# Minibinder variants against a DMP19 domain protein

The target is a protein from Pirellulaceae that contains a DNA mimic protein DMP19 C-terminal domain, and the sequence used may cover only one domain. Its binding site is mostly helical, with leucines, a methionine and a loop tryptophan lying among several arginines and glutamates.

Target sequence: MIDDSDSELVGDTVERILKLHGNQLDIYSIPKPHQIVLAVNQAHARISNGGFQFLLERKDADFDLCTLMPESHATIGAEQAHRAFSRFLRGTLWIRPTSAISRPLNRLRLPLSMIKALLGFETADTLYFESSDETFRLLAEYVRANTGALPTG

The binder is a 65-residue minibinder with two helices and a C-terminal loop.

Starting binder sequence: SQLEQELDVLDQLRAEMKSDAGGDEAQDAAIDAFIADRKALNRENDEIMEDFREAKRQGRPRIPR

All structures and binding effects are computed predictions, and none comes from experiment. Each design mutates the running best, initially the starting binder, and is compared with it. Residues numbered up to 65 belong to the binder, and all those with higher numbers belong to the target.

## Design 1: D37Y/R38L

On helix 2, Asp37 forms salt bridges with target Arg87 and Arg90 and a hydrogen bond with Trp94, while Arg38 bonds to the backbone of Leu118. The mutant is predicted to bind worse and is dropped. It has no reliable pose, but losing these polar links is a plausible cause.

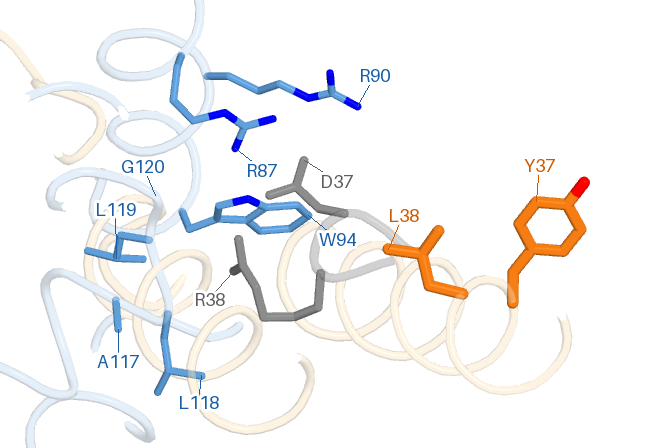
D37Y/R38L overlaid on the earlier pose, with old side chains gray, new ones orange and target residues, including Arg87, Arg90, Trp94 and Leu118, blue. Dashes in these pictures mark polar contacts in a single prediction; the description keeps to bonds found in a majority of the models.

## Design 2: Q12V/D20L

On helix 1, Gln12 rests against Leu108 and Asp20 pairs with Arg107. Predicted binding is essentially unchanged, so the starting binder stays. In a shifted pose, Val12 makes no lasting contact, while Leu20 meets Arg107 and Leu108. Nonpolar contact may offset the lost salt bridge.

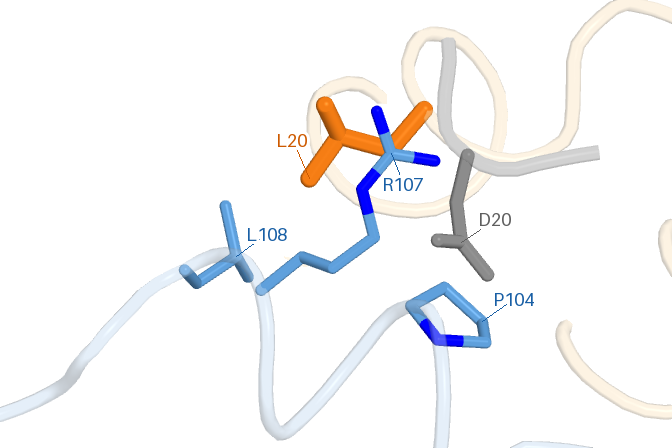
D20L near target Pro104, Arg107 and Leu108, with the old binder overlaid on the new pose.

## Design 3: D37W/R38T

Tryptophan replaces the aspartate that pairs with Arg87 and Arg90, and threonine replaces the arginine that reaches Leu118. By the model, this design is far less likely to bind. Its placement is uncertain, though the lost charge pairing and threonine's poor fit to helices could both contribute.

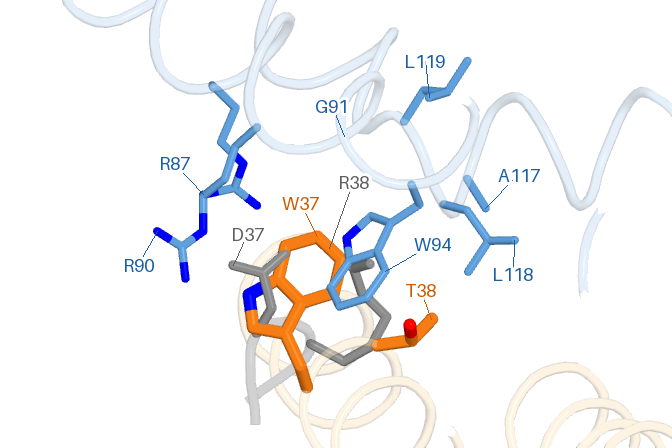
D37W/R38T beside target Arg87, Arg90, Trp94 and Leu118.

## Design 4: F34N/P64V

Phe34 on helix 2 lies against Trp94, Ile101 and Leu119, whereas Pro64 in the loop has no stable partner. Predicted binding is greatly reduced, and no dependable pose emerges. Removing an aromatic ring from a hydrophobic patch is a likely cause, although the two mutations are not separated.

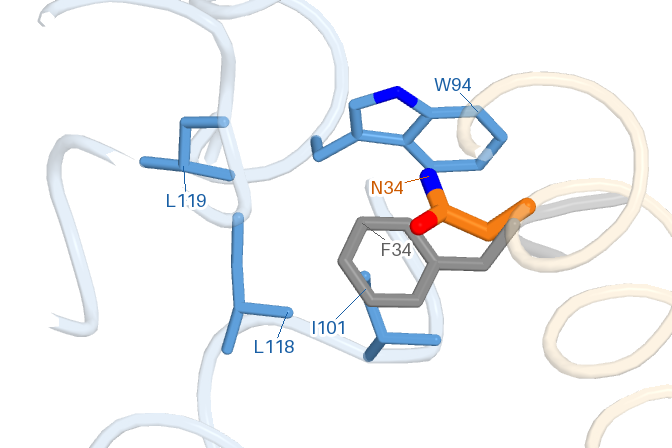
F34N overlaid on the earlier pose, near target Trp94, Ile101 and Leu119.

## Design 5: P64D

Pro64, which makes no consistent target contact, becomes aspartate. The design is inferior by the score, leaving the starting binder as the running best. The mutant cannot be placed with confidence, and the contacts do not explain the loss.

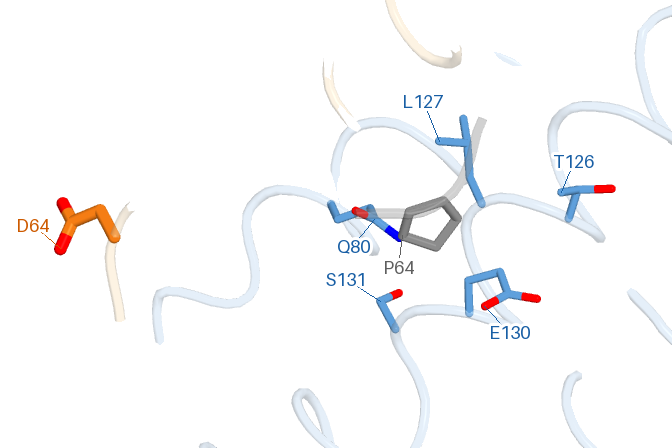
P64D overlaid on the earlier pose, near target Gln80, Leu127 and Glu130.

## Design 6: S19E/L41F

Ser19 on helix 1 has no regular partner, while Leu41 on helix 2 touches Arg87, Gly120 and Thr123. This design is predicted to bind better and becomes the running best.

The pose shifts, and Phe41 lies against Arg87, Arg90, Gly91, Leu119 and Gly120, while Glu19 makes no steady contact. A broad, flat ring may suit the surface left open by the glycines and flanked by arginines, but neither mutation is tested alone.

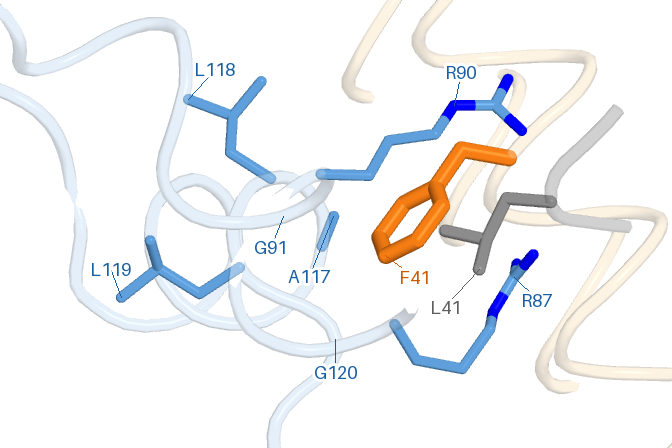
L41F among target Arg87, Arg90, Gly91, Leu119 and Gly120.

## Design 7: P64A

In the new running best, loop residue Pro64 only grazes Gln80. Alanine leaves predicted binding about the same and is not kept. Ala64 sits against Gln80, which suggests that the proline ring itself is dispensable.

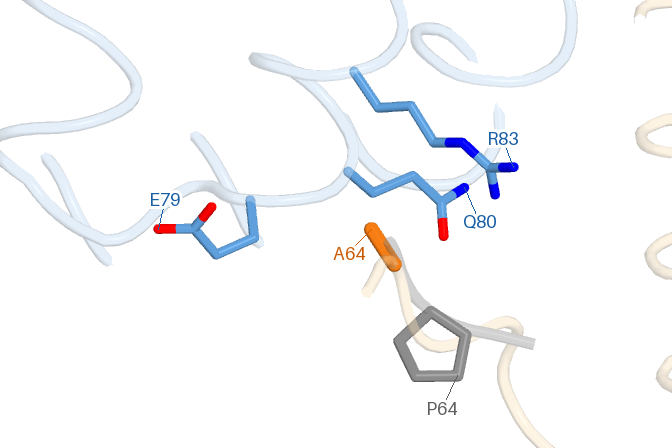
P64A near target Glu79, Gln80 and Arg83, with the old binder overlaid on the new pose.

## Design 8: V9I/F52Y

Val9 on helix 1 touches Met114, and Phe52 on helix 2 covers Thr126, Leu127 and Glu130. The design is comparable by the score and is set aside. Ile9 retains Met114, but Tyr52 loses steady contact, so the packing at position 52 may contribute little.

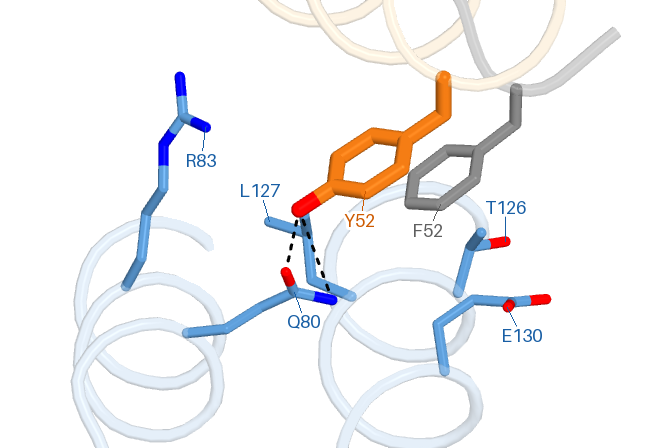
F52Y near target Thr126, Leu127 and Glu130.

## Design 9: F34Y

This mutation adds a hydroxyl to Phe34, whose ring contacts Trp94 and Ile101. The mutant is predicted to bind far more weakly and has no trustworthy pose. The hydrophobic patch probably lacks room or a hydrogen-bond partner for the hydroxyl. An intolerance of polar groups would also fit the design containing F34N.

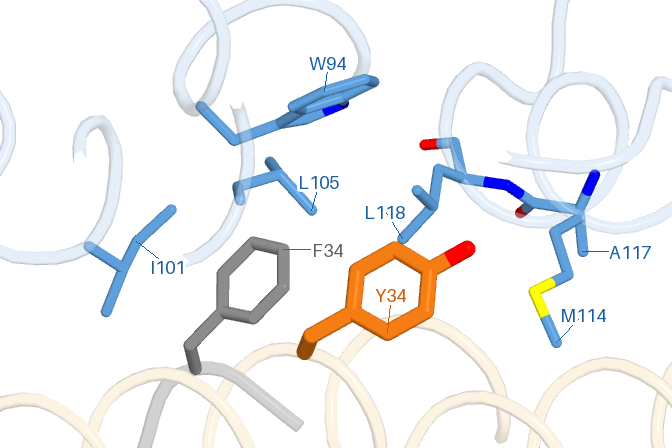
F34Y overlaid on the earlier pose, near target Trp94, Ile101 and Leu105.

## Design 10: I48D

Ile48 on helix 2 nestles among Arg83, Arg87, Thr123 and Leu127. With aspartate there, predicted binding is sharply reduced, and the pose is uncertain. Although the nearby arginines could attract an acid, this position appears to need nonpolar bulk.

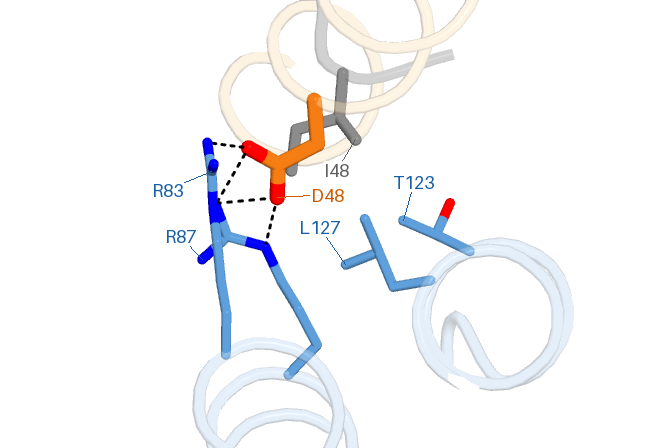
I48D among target Arg83, Arg87, Thr123 and Leu127.

## Design 11: L13I/D20V

On helix 1, Leu13 contacts Leu105 and Leu118, and Asp20 bridges to Arg107. The model finds the mutant about as likely to bind, so the running best stands. Ile13 meets Leu110, Met114 and Leu118, while Val20 meets Pro104, Arg107 and Leu108. The new contacts seem to be an even trade for the old.

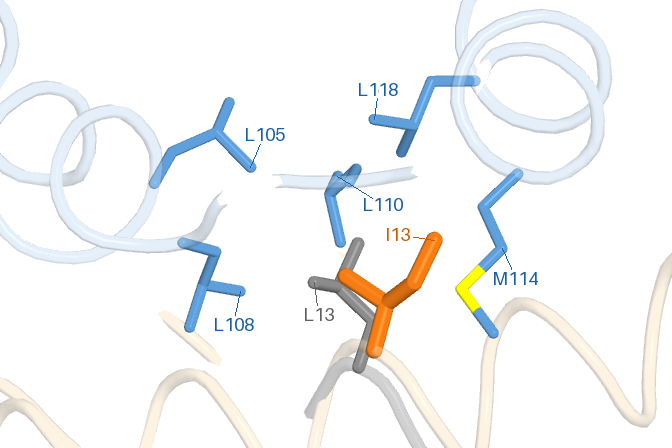
L13I near target Leu105, Leu110, Met114 and Leu118.

## Design 12: D20E/R62F

Asp20 forms a salt bridge with Arg107, and loop residue Arg62 forms one with Glu130. Predicted binding is improved, and both mutations are carried forward.

The longer Glu20 pairs with both Arg103 and Arg107 and touches Pro104. Phe62 gives up the salt bridge for hydrophobic contact with Leu127. Either the acid's extra reach or the ring's packing could account for the gain.

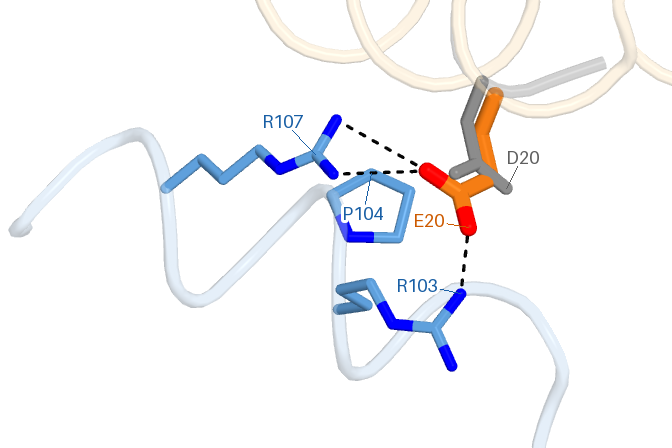
D20E near target Arg103, Pro104 and Arg107, with the old binder overlaid on the new pose.

## Design 13: E6D/E16M

On helix 1, Glu6 lies against Ala117 and Leu118, while Glu16 touches Pro104 and Leu108 and pairs with Arg107. Predicted binding is little changed, and neither mutation is kept. Asp6 retains only Ala117, and Met16 contacts Leu108 and Met114. Added hydrophobic packing may balance the lost interactions.

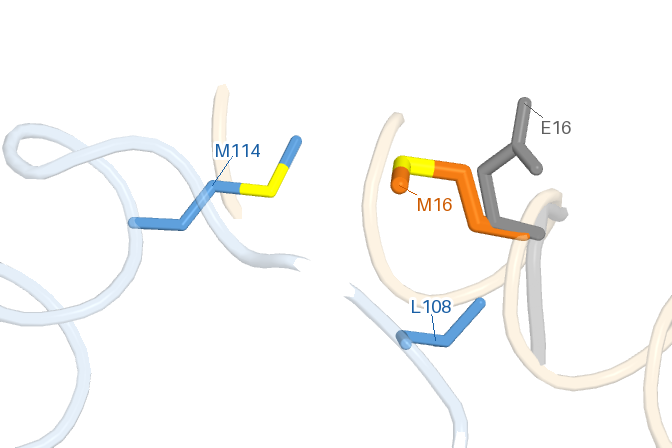
E16M near target Leu108 and Met114, with the old binder overlaid on the new pose.

## Design 14: E16L

Glu16, with its salt bridge to Arg107 and contacts with Pro104 and Leu108, now becomes leucine. The design is predicted to bind more tightly and takes over as the running best.

Leu16 touches the same target residues, while binder Glu19 takes up a salt bridge with Arg107 and Leu13 gains contact with Trp94. Leucine probably suits this largely nonpolar surface, with charge pairing preserved one helical turn away. Shape may matter too, since methionine in Design 13 does not keep Pro104.

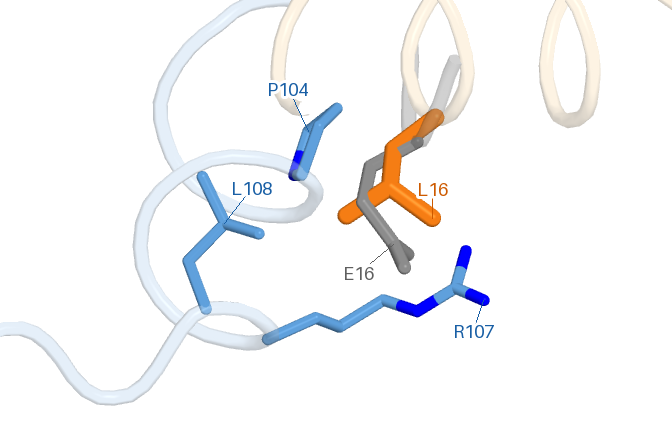
E16L against target Pro104, Arg107 and Leu108.

## Design 15: R65A

The binder's terminal Arg65 makes a backbone hydrogen bond with Arg83. The alanine variant is roughly level by the score and is not adopted. Ala65 only brushes Arg83, implying that this link matters little.

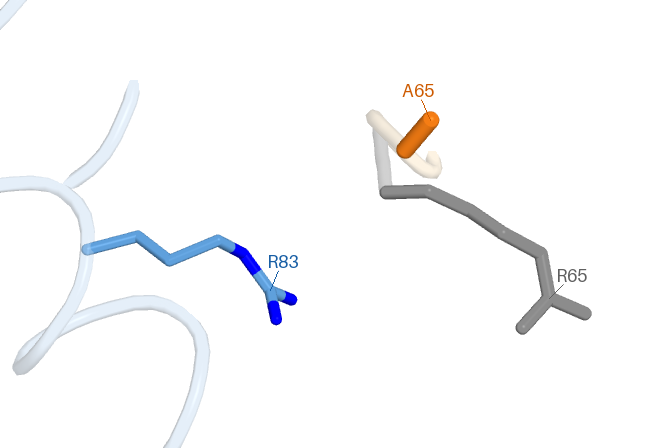
R65A beside target Arg83.

## Design 16: N45H

Asn45 on helix 2 hydrogen-bonds to Arg87 and touches Thr123. With histidine, the binder is predicted to bind worse. His45 contacts Gly120 and bonds to Thr123 instead of Arg87. The smaller amide may fit better, or its link to Arg87 may be worth more than the replacement.

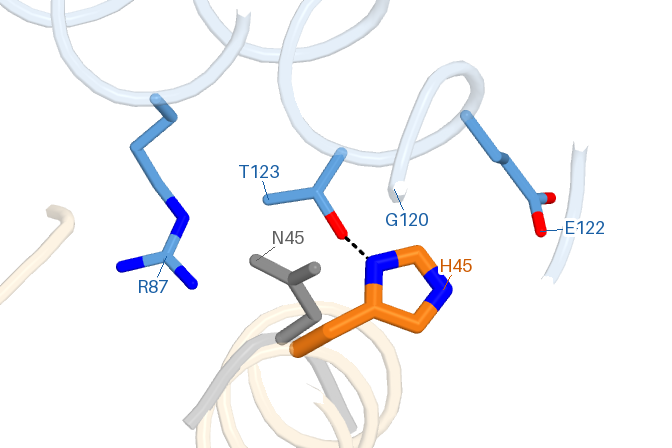
N45H near target Arg87, Gly120 and Thr123.

## Design 17: E20D/R38Q

Glu20 pairs with Arg103 and Arg107, while Arg38 now leans on Trp94 and bonds to the backbone of Arg90 and Gly91. Predicted binding is about the same, and the running best holds.

Asp20 keeps only Arg107. Gln38 hydrogen-bonds to Arg90, Trp94 and the Leu118 backbone, apparently standing in for arginine. The tolerated return to Asp20 hints that Phe62 matters in Design 12, although Gln38 could be masking a loss.

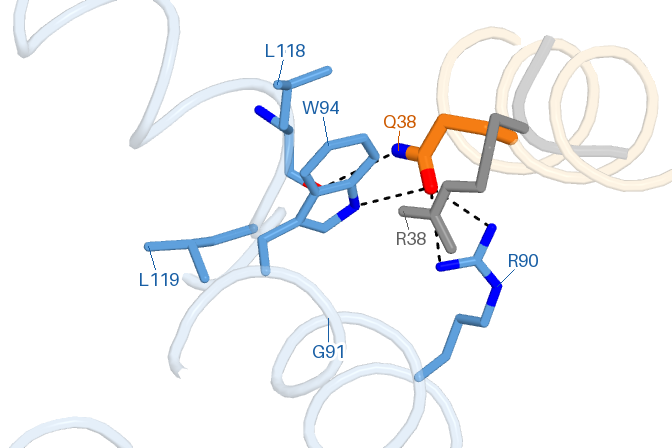
R38Q among target Arg90, Gly91, Trp94 and Leu118.

## Design 18: Q2R/E6L

Near the start of helix 1, Gln2 skims Met114 and Ala117, and Glu6 contacts Ala117 and Leu118. The mutant is less likely to bind, by the model, and is dropped. Arg2 scarcely reaches Glu122, Leu6 touches only Ala117, and Leu13 loses Trp94. Reduced packing or a more positive binder facing an arginine-rich site may be responsible.

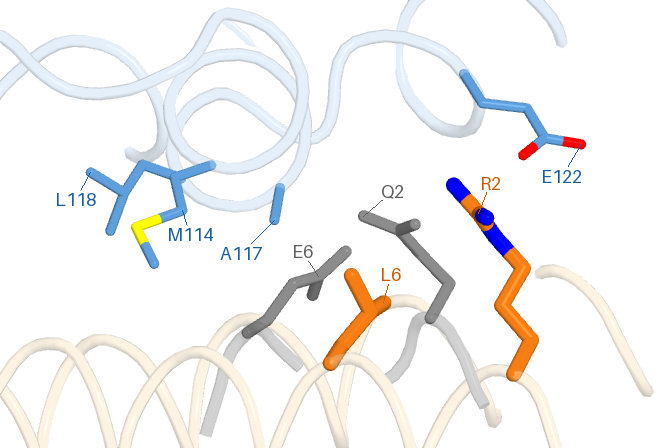
Q2R/E6L near target Met114, Ala117, Leu118 and Glu122.

## Design 19: E6M/D37Q

Glu6 rests on Ala117 and Leu118, and Asp37 now pairs only with Arg90. Predicted binding is effectively unchanged, and the mutations are not retained. Met6 keeps both neighbors, while Gln37 has no lasting contact. The Asp37 salt bridge thus appears dispensable in this background, so the losses in Designs 1 and 3 may also reflect aromatic bulk or the mutations at position 38.

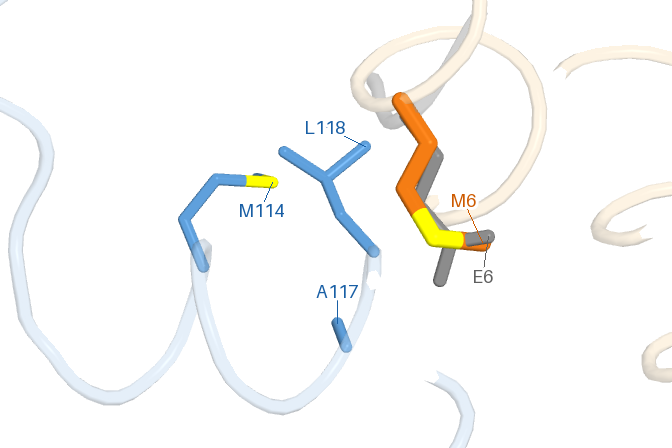
E6M near target Met114, Ala117 and Leu118.

## Final design: E16L/S19E/D20E/L41F/R62F

Design 14 is the best overall. It is predicted to bind far better than the starting binder, and its interface is modelled with confidence.

Final binder sequence: SQLEQELDVLDQLRALMKEEAGGDEAQDAAIDAFIADRKAFNRENDEIMEDFREAKRQGRPFIPR

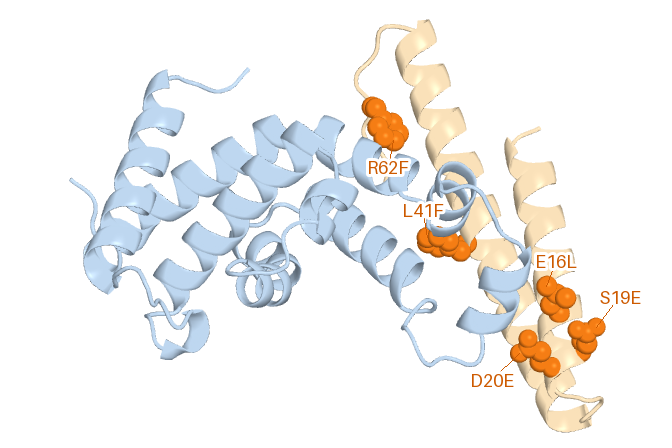
The final complex, with the target pale blue, the binder pale orange and side chains that differ from the start as orange spheres.

## What the target wants from a binder

The predictions favor a hydrophobic face spanning both helices. On helix 2, this means phenylalanine at position 34 against target Trp94 and Ile101, and nonpolar bulk at 48 against Arg87 and Thr123. An aromatic ring at 41 probably helps as well. On helix 1, aliphatic residues at 9 and 13 cover the target's leucine-rich surface, and leucine is preferred at 16 beside Pro104 and Leu108.

Around this face, the favored design sets acids at 19, 20, 37 and 44 against target arginines, although the salt bridges at 20 and 37 appear replaceable. It has a hydrogen-bonding side chain at 38 and asparagine at 45. Phenylalanine at 62 may add useful contact with Leu127, while positions 52, 64 and 65 tolerate some change.

The predictions argue most clearly against polar groups at 34, even a single hydroxyl, and aspartate at 48. They also disfavor histidine at 45, aspartate at 64, the Q2R/E6L pair, and a bulky aromatic at 37 combined with the loss of Arg38.